An arginine, long and positively charged beside a patch of valine and alanines, was the most distinctive residue of this site on the HTH-type transcriptional regulator QacR from Posidoniimonas.

The target sequence: MGIGTRDRIVAAGRELFAKHGFGQVGLDQIVQQARLTKTTFYNHFESKEQLIREVLDLQEHQMREAVSAAVEQQAAGDPRRKLVAMFRVLPEILDGGCFGCNLLISAAADYPNELDPIHQAVSRNKQAMSKLVQGWAEEAGAADAAALAGMLVQIYYGSVLDQMLSNDREQSFANAFRAAELCVGSAFA

The starting minibinder, 66 residues long: SERLYRYHAAQLYLYLPENPPDAKKIKKIAFGRGYKVDEDKIQKAIEKYGDDDEKLAEELVKLMMQ

Structure prediction before any mutation:
Amino acid sequence: MGIGTRDRIVAAGRELFAKHGFGQVGLDQIVQQARLTKTTFYNHFESKEQLIREVLDLQEHQMREAVSAAVEQQAAGDPRRKLVAMFRVLPEILDGGCFGCNLLISAAADYPNELDPIHQAVSRNKQAMSKLVQGWAEEAGAADAAALAGMLVQIYYGSVLDQMLSNDREQSFANAFRAAELCVGSAFA
Amino acid sequence: SERLYRYHAAQLYLYLPENPPDAKKIKKIAFGRGYKVDEDKIQKAIEKYGDDDEKLAEELVKLMMQ
Repeated sequence: MGIGTRDRIVAAGRELFAKHGFGQVGLDQIVQQARLTKTTFYNHFESKEQLIREVLDLQEHQMREAVSAAVEQQAAGDPRRKLVAMFRVLPEILDGGCFGCNLLISAAADYPNELDPIHQAVSRNKQAMSKLVQGWAEEAGAADAAALAGMLVQIYYGSVLDQMLSNDREQSFANAFRAAELCVGSAFA
Repeated sequence: SERLYRYHAAQLYLYLPENPPDAKKIKKIAFGRGYKVDEDKIQKAIEKYGDDDEKLAEELVKLMMQ
């Protein structure tokens, strides 16, 4: 199974967008990184914007899979522990090994118009994260699983934003974990 | 999934020419993506396929997604 040209474009785009931001990355850089040509790019994508949407979807899908796998391992089958465990695993997942973990927030800032297809991809992926957390809250028997998930997802994205603003990843994650503990504890008190 | 497999393989394929293969670094990358891989298996893959970035990338992803 060979490494397809389309897959190389997606991987190159994600790395460059995460490193430089969406506006700083041109098609020339993308095709150079992917070791391809503009002609090959246009065989797969109509525009940089189409690539941005696909990168967001793939990155966020991979993120949800990574968080879910790590949470399942840490919670040992206890649904209530999953809700807190997601905040314990975040430092390792969001550390430099998870390329572009801030891409969703950056895309929301760069594409604020709700009708923009990129903004719609942001909203769709935020909703998918909410659905994942809501599933854990339902398993745990929360009285209002949707509300609990909403609050926890806000703490999650807030911690990503806070580390971008403060440049203190350790404190941002520590604060998020404490906030999640209080939130979950109150929901099941 | 096949889409996630292809994505990881492409990512490693683009990574390897810029970064000499190092089993500890690759294990850390895999762990950050939610995969636990034996460092010794990574080292064996590097020894066997180290001259071919595409084959090495594919073998590493197989180890990650077993």

Nothing was measured in a laboratory: every structure and outcome was computed. Each step mutated the best design so far, the incumbent, and was judged against it.

## Step 1: Positions 4 and 10

Following p.Leu4Phe + p.Ala10Gly, the binder was predicted to bind more weakly. Neither it nor the starting design could be placed reliably on the target, so contacts offered no explanation. Both mutations lay in the binder's first helix, which a flexible glycine may have loosened.

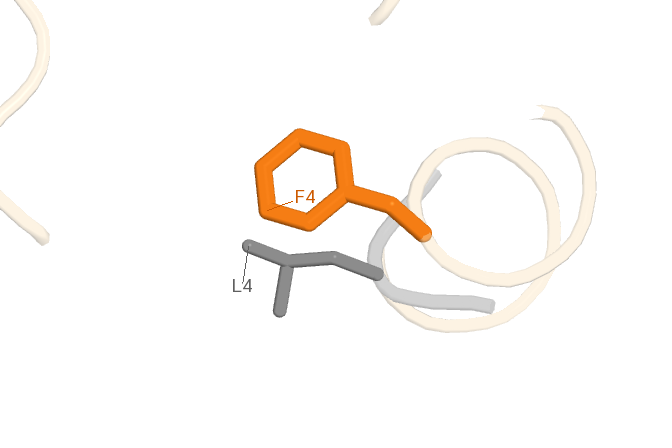
The p.Leu4Phe site, with the old binder laid onto the new pose, the old side chain gray and the new orange; target residues, elsewhere blue, were too distant to draw. Dashes in these pictures mark polar contacts in a single prediction; the description keeps to bonds found in a majority of the models.

## Step 2: Position 17

The binder with p.Pro17Tyr underperformed the incumbent in the prediction. Replacing a proline often helps a helix, but tyrosine brought no benefit here in helix 1. With the binding mode still uncertain, the cause remained unknown.

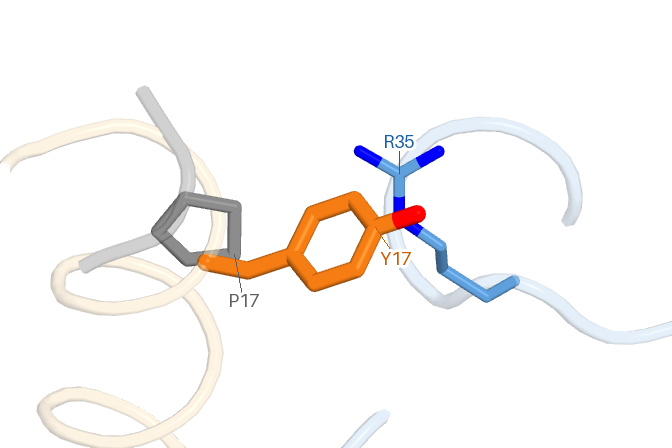
The p.Pro17Tyr site with target Arg35.

## Step 3: Positions 6, 14 and 36

The sequence containing p.Arg6Ala + p.Leu14Ala + p.Lys36Tyr was computed to bind more loosely. It shortened two side chains on helix 1 and made a loop residue aromatic. Again there were no dependable contacts to interpret, and the starting design remained the incumbent.

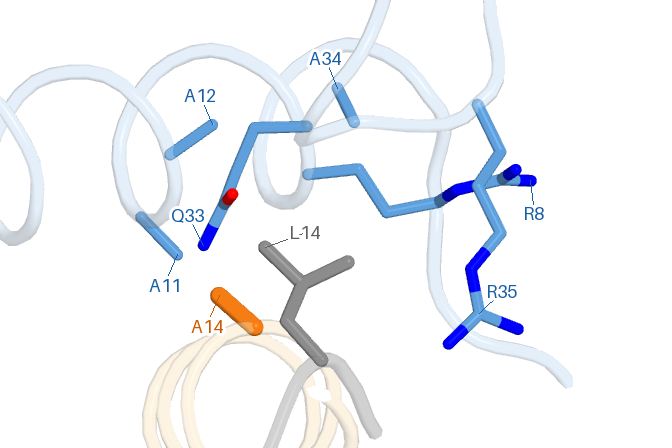
The p.Leu14Ala site with target Arg8, Ala11, Ala12 and Arg35.

## Step 4: Positions 7 and 17

When p.Tyr7Phe + p.Pro17Leu was applied, predicted binding went up. A well-defined complex appeared, with binder helix 1 lying along the target. The binder's Phe7 rested against target Val10, Leu58 and Arg14, that distinctive arginine, while its Leu17 lay against target Arg35.

Losing the tyrosine hydroxyl plausibly suited the greasy valine and leucine, and Leu17 could both support the helix and cover an arginine's hydrocarbon stem. Neither mutation was tested alone, and both were carried forward.

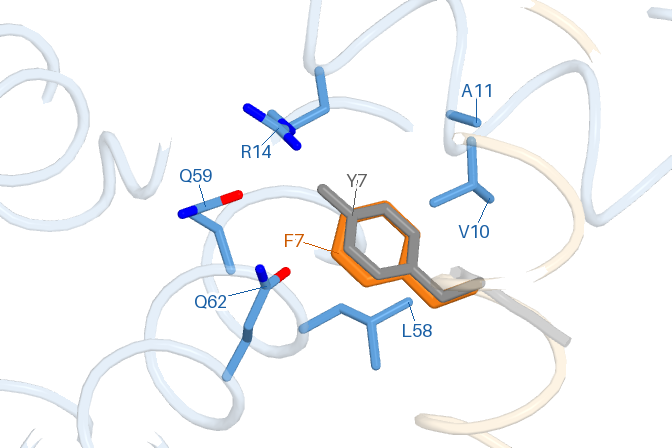
The p.Tyr7Phe site with target Val10, Arg14, Leu58 and Gln62.

## Step 5: Positions 9, 10 and 54

Where p.Ala9Phe + p.Ala10Tyr + p.Glu54Arg was made, predicted affinity fell sharply. In the incumbent, Ala9 had touched target Ile3, and Ala10 target Asp7. From binder helix 4, Glu54 had lain against target Gly2 and Ile3, hydrogen-bonding to the latter's backbone.

The variant had no reliable placement. An aromatic ring may have been too large where alanine fitted, or arginine may have failed to replace glutamate as a hydrogen-bond acceptor.

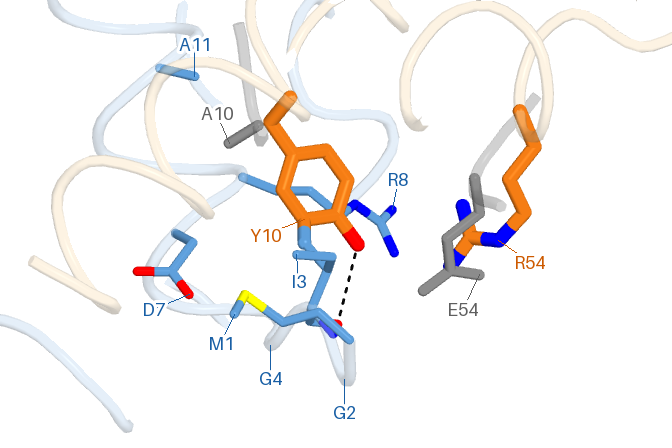
The p.Ala10Tyr + p.Glu54Arg sites with target Gly2, Ile3, Asp7 and Arg8.

## Step 6: Position 36

Following p.Lys36Arg, the binder was expected to bind about as strongly as before. The loop lysine had only grazed target Gln73, whereas arginine formed a hydrogen bond with it. Such a peripheral bond probably gained little over bonding to water, and the mutation was not kept.

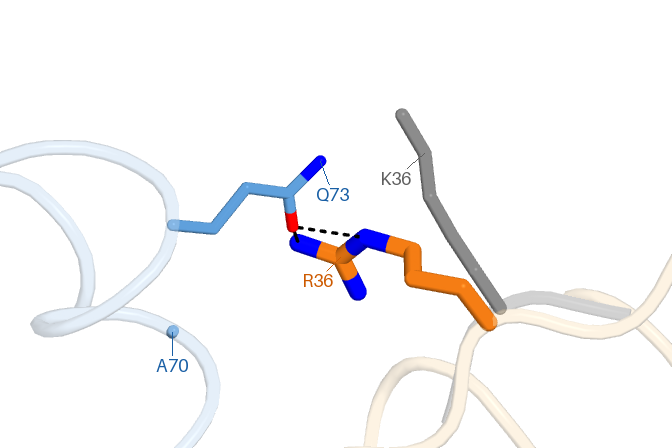
The p.Lys36Arg site with target Ala70 and Gln73.

## Step 7: Position 9

The binder with p.Ala9Arg roughly matched the incumbent in predicted binding. Arginine leaned on target Ile3, as alanine had. This helix 1 position evidently had room for a long side chain, hinting that the trouble in step 5 lay elsewhere, although phenylalanine might have behaved differently. Alanine stayed.

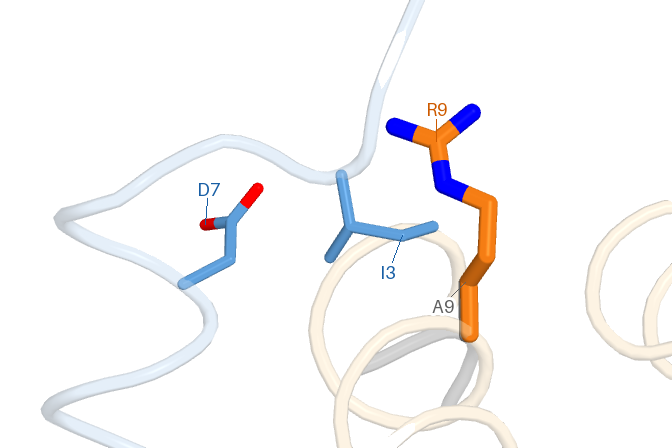
The p.Ala9Arg site with target Ile3 and Asp7.

## Step 8: Position 58

The sequence containing p.Glu58Tyr bound with essentially unchanged tightness in the model. On binder helix 4, glutamate had brushed target Met1, Gly2 and Ile3. Tyrosine settled against Ile3, but binder Ala9 lost its contact with that residue. One contact seemed merely to replace another, and the incumbent stood.

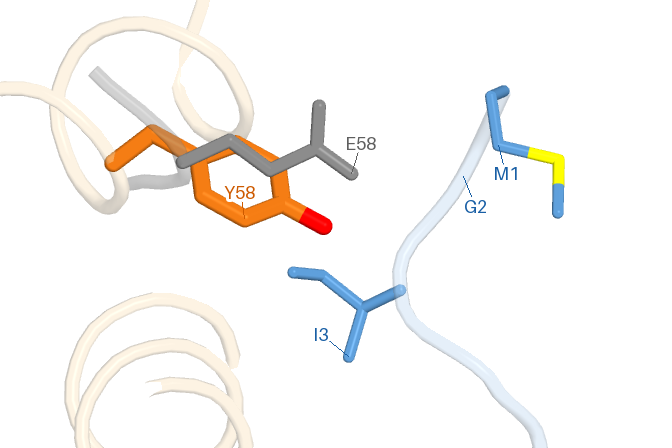
The p.Glu58Tyr site with target Met1, Gly2 and Ile3.

## Step 9: Positions 10, 11 and 14

When p.Ala10Asn + p.Gln11His + p.Leu14Arg was applied, predicted binding went down steeply. All three positions had faced the target from helix 1: Ala10 against target Asp7, Gln11 against target Ala11, and Leu14 across target Ala11 and Ala12.

No trustworthy complex remained. The target's alanines offered nothing to compensate a buried charge, making the new arginine a reasonable suspect, but crowding at position 10 or the histidine could also have contributed.

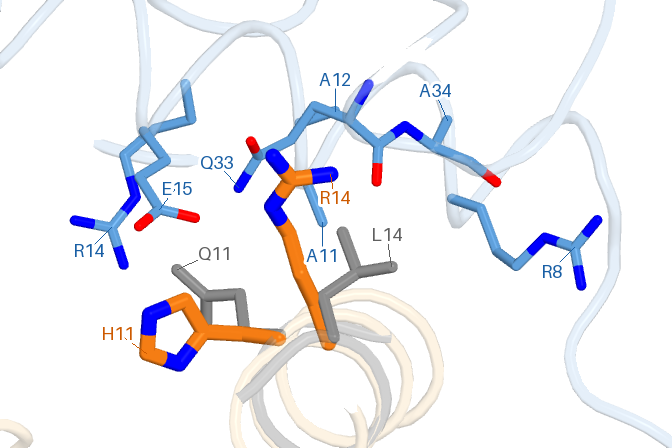
The p.Gln11His + p.Leu14Arg sites, laid onto the earlier design's pose, with target Arg8, Ala11, Ala12 and Arg14.

## Step 10: Positions 4, 11 and 14

Where p.Leu4Met + p.Gln11Phe + p.Leu14Arg was made, computed affinity dropped far below the incumbent's. Binder Leu4 had nestled against target His61, Gln62 and Glu65, while the other two residues covered the alanine patch. The variant could not be positioned with confidence. Arginine at binder position 14 had now featured in two large losses, which strengthened the suspicion without isolating it.

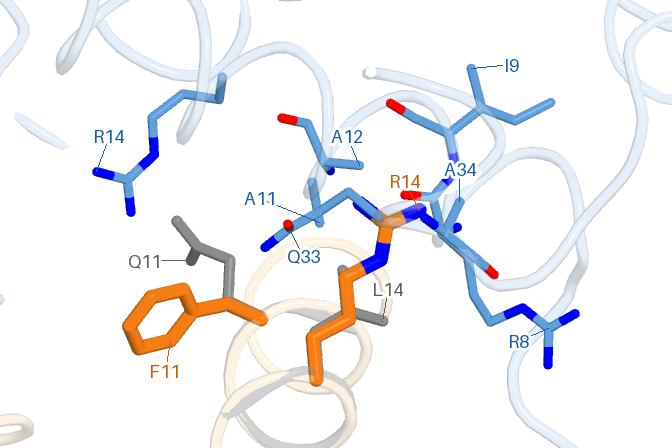
The p.Gln11Phe + p.Leu14Arg sites, laid onto the earlier design's pose, with target Arg8, Ala11, Ala12 and Arg14.

## Step 11: Positions 4, 10 and 33

Following p.Leu4Ile + p.Ala10Leu + p.Arg33Ala, the binder was predicted to bind far more weakly. Its Arg33, on helix 2, had sat near the like charge of target Arg14, so alanine might have brought relief. Instead the complex lost its definition. Every enlargement of binder Ala10 had now accompanied a large loss, suggesting little room against target Asp7, though other mutations were always present.

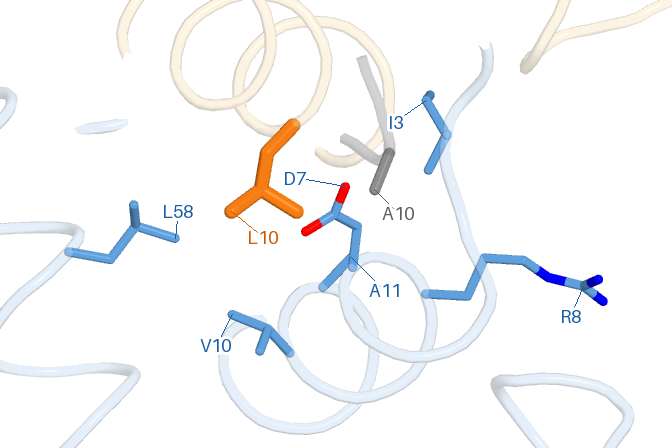
The p.Ala10Leu site with target Asp7, Arg8, Val10 and Ala11.

## Step 12: Position 33

The binder with p.Arg33Tyr was predicted to outbind the incumbent by a wide margin. Tyrosine removed the positive charge near target Arg14 and lay against target Gln62. Helix 1 contacts shifted too: binder Phe7 added target Gln59 and Gln62, and binder His8 hydrogen-bonded to that same Gln62. Meanwhile, binder Ala9 and Gln11 gave up their packing against target Ile3 and Ala11, respectively.

This single mutation earned the credit and was kept. It probably both relieved repulsion and improved the fit around target Gln62.

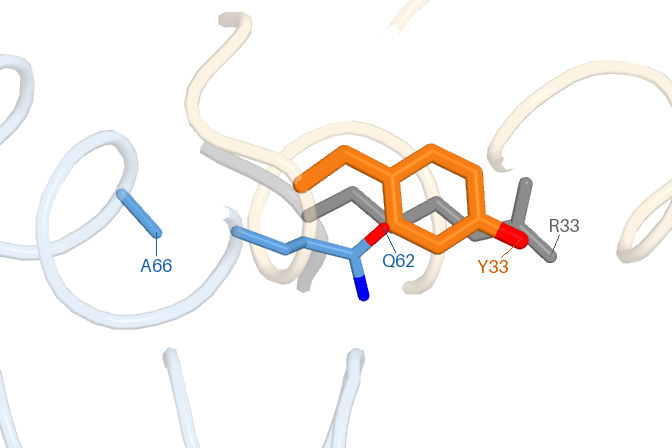
The p.Arg33Tyr site with target Gln62 and Ala66.

## Step 13: Position 4

The sequence containing p.Leu4Glu was modelled as binding much more loosely. Leucine had covered target His61, Gln62 and Glu65, whereas glutamate left the binder without a credible placement. The likely cost was twofold: lost nonpolar packing, and a negative charge brought near target Glu65.

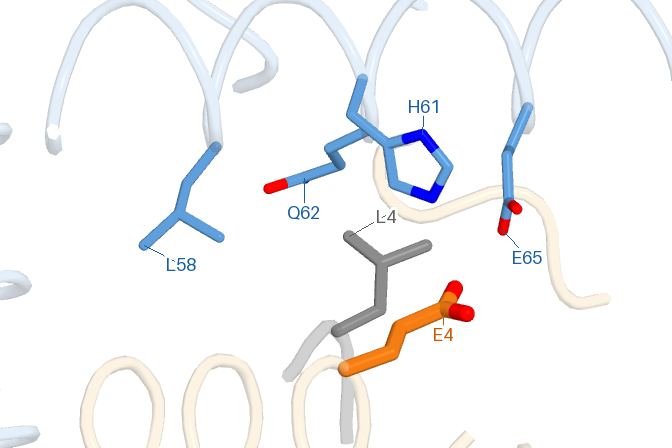
The p.Leu4Glu site with target Leu58, His61, Gln62 and Glu65.

## Step 14: Positions 18, 32 and 35

When p.Glu18Lys + p.Gly32Ala + p.Tyr35His was applied, predicted binding rose. The charge reversal on helix 1 exchanged a salt bridge with target Arg35 for one with target Glu15. On helix 2, glycine had only skimmed target Gln62, Ala66 and Ile93; alanine fitted against target Gly96 and may also have steadied its own helix. Binder loop position 35 made no consistent target contact before or after. All three mutations were carried forward, their separate contributions unresolved.

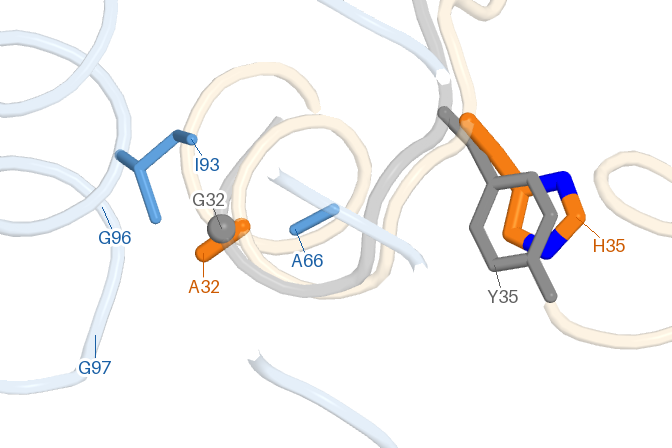
The p.Gly32Ala + p.Tyr35His sites with target Ala66, Ile93, Gly96 and Gly97.

## Step 15: Positions 4, 6 and 29

Where p.Leu4Ile + p.Arg6Ile + p.Ile29Leu was made, predicted affinity declined. Binder Ile4 kept target His61 and Gln62 but traded Glu65 for Leu58. Binder Ile6 touched target Met1 and Asp7, without arginine's salt bridge to the latter. Position 29, on helix 2, only grazed target Gly96 in either form.

Elsewhere, target Ile3 gained packing from binder Ala9 and a backbone hydrogen bond with binder Glu58, while binder Glu54 left target Gly2. The missing salt bridge, or two β-branched residues unfavorable to helix 1, may have outweighed those gains. The incumbent was retained.

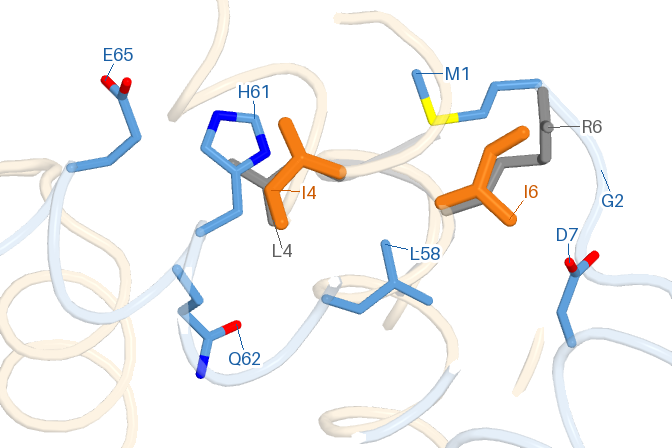
The p.Leu4Ile + p.Arg6Ile sites with target Met1, Asp7, Leu58, His61 and Gln62.

## What the predictions favored

The best design came from step 14 and carried p.Tyr7Phe + p.Pro17Leu + p.Glu18Lys + p.Gly32Ala + p.Arg33Tyr + p.Tyr35His. It was predicted to bind far better than the start, through a confidently modelled interface.

Its sequence: SERLYRFHAAQLYLYLLKNPPDAKKIKKIAFAYGHKVDEDKIQKAIEKYGDDDEKLAEELVKLMMQ

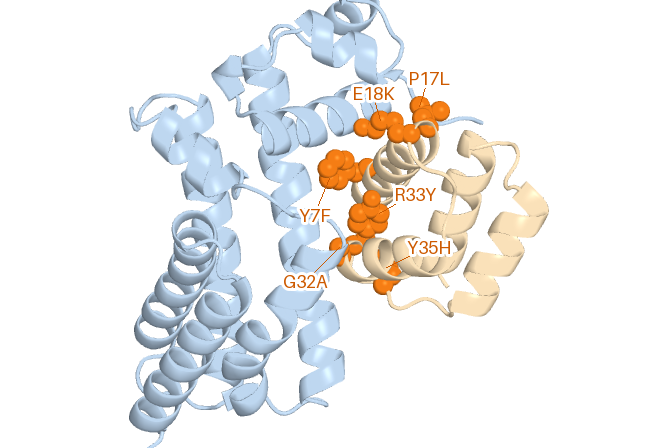
The whole final complex, with the target pale blue, the binder pale orange and side chains differing from the start as orange spheres.

The predictions favored a largely nonpolar face on binder helix 1: Phe7 against target Val10, Arg14 and Leu58, leucines at positions 4, 14 and 17, and a small alanine at 10. Target Gln62 formed a hub, receiving hydrogen bonds from binder His8 and Gln11 and packing from an uncharged aromatic ring at 33. Binder Phe31 and Ala32 extended the surface to target Ile93 and Gly96, while binder Tyr13 and Glu54 held target Ile3.

Around this core, the favored design paired opposite charges: binder Arg3, Arg6, Lys18 and Lys28 with target Glu54, Asp7, Glu15 and Asp95, respectively. The single mutations at binder positions 9, 36 and 58 made little difference. The predictions argued most clearly against glutamate at 4 and arginine at 33, each beside a like charge on the target. More tentatively, because those mutations came in groups, they argued against bulk at 10, arginine at 14 and giving up the salt bridge at 6.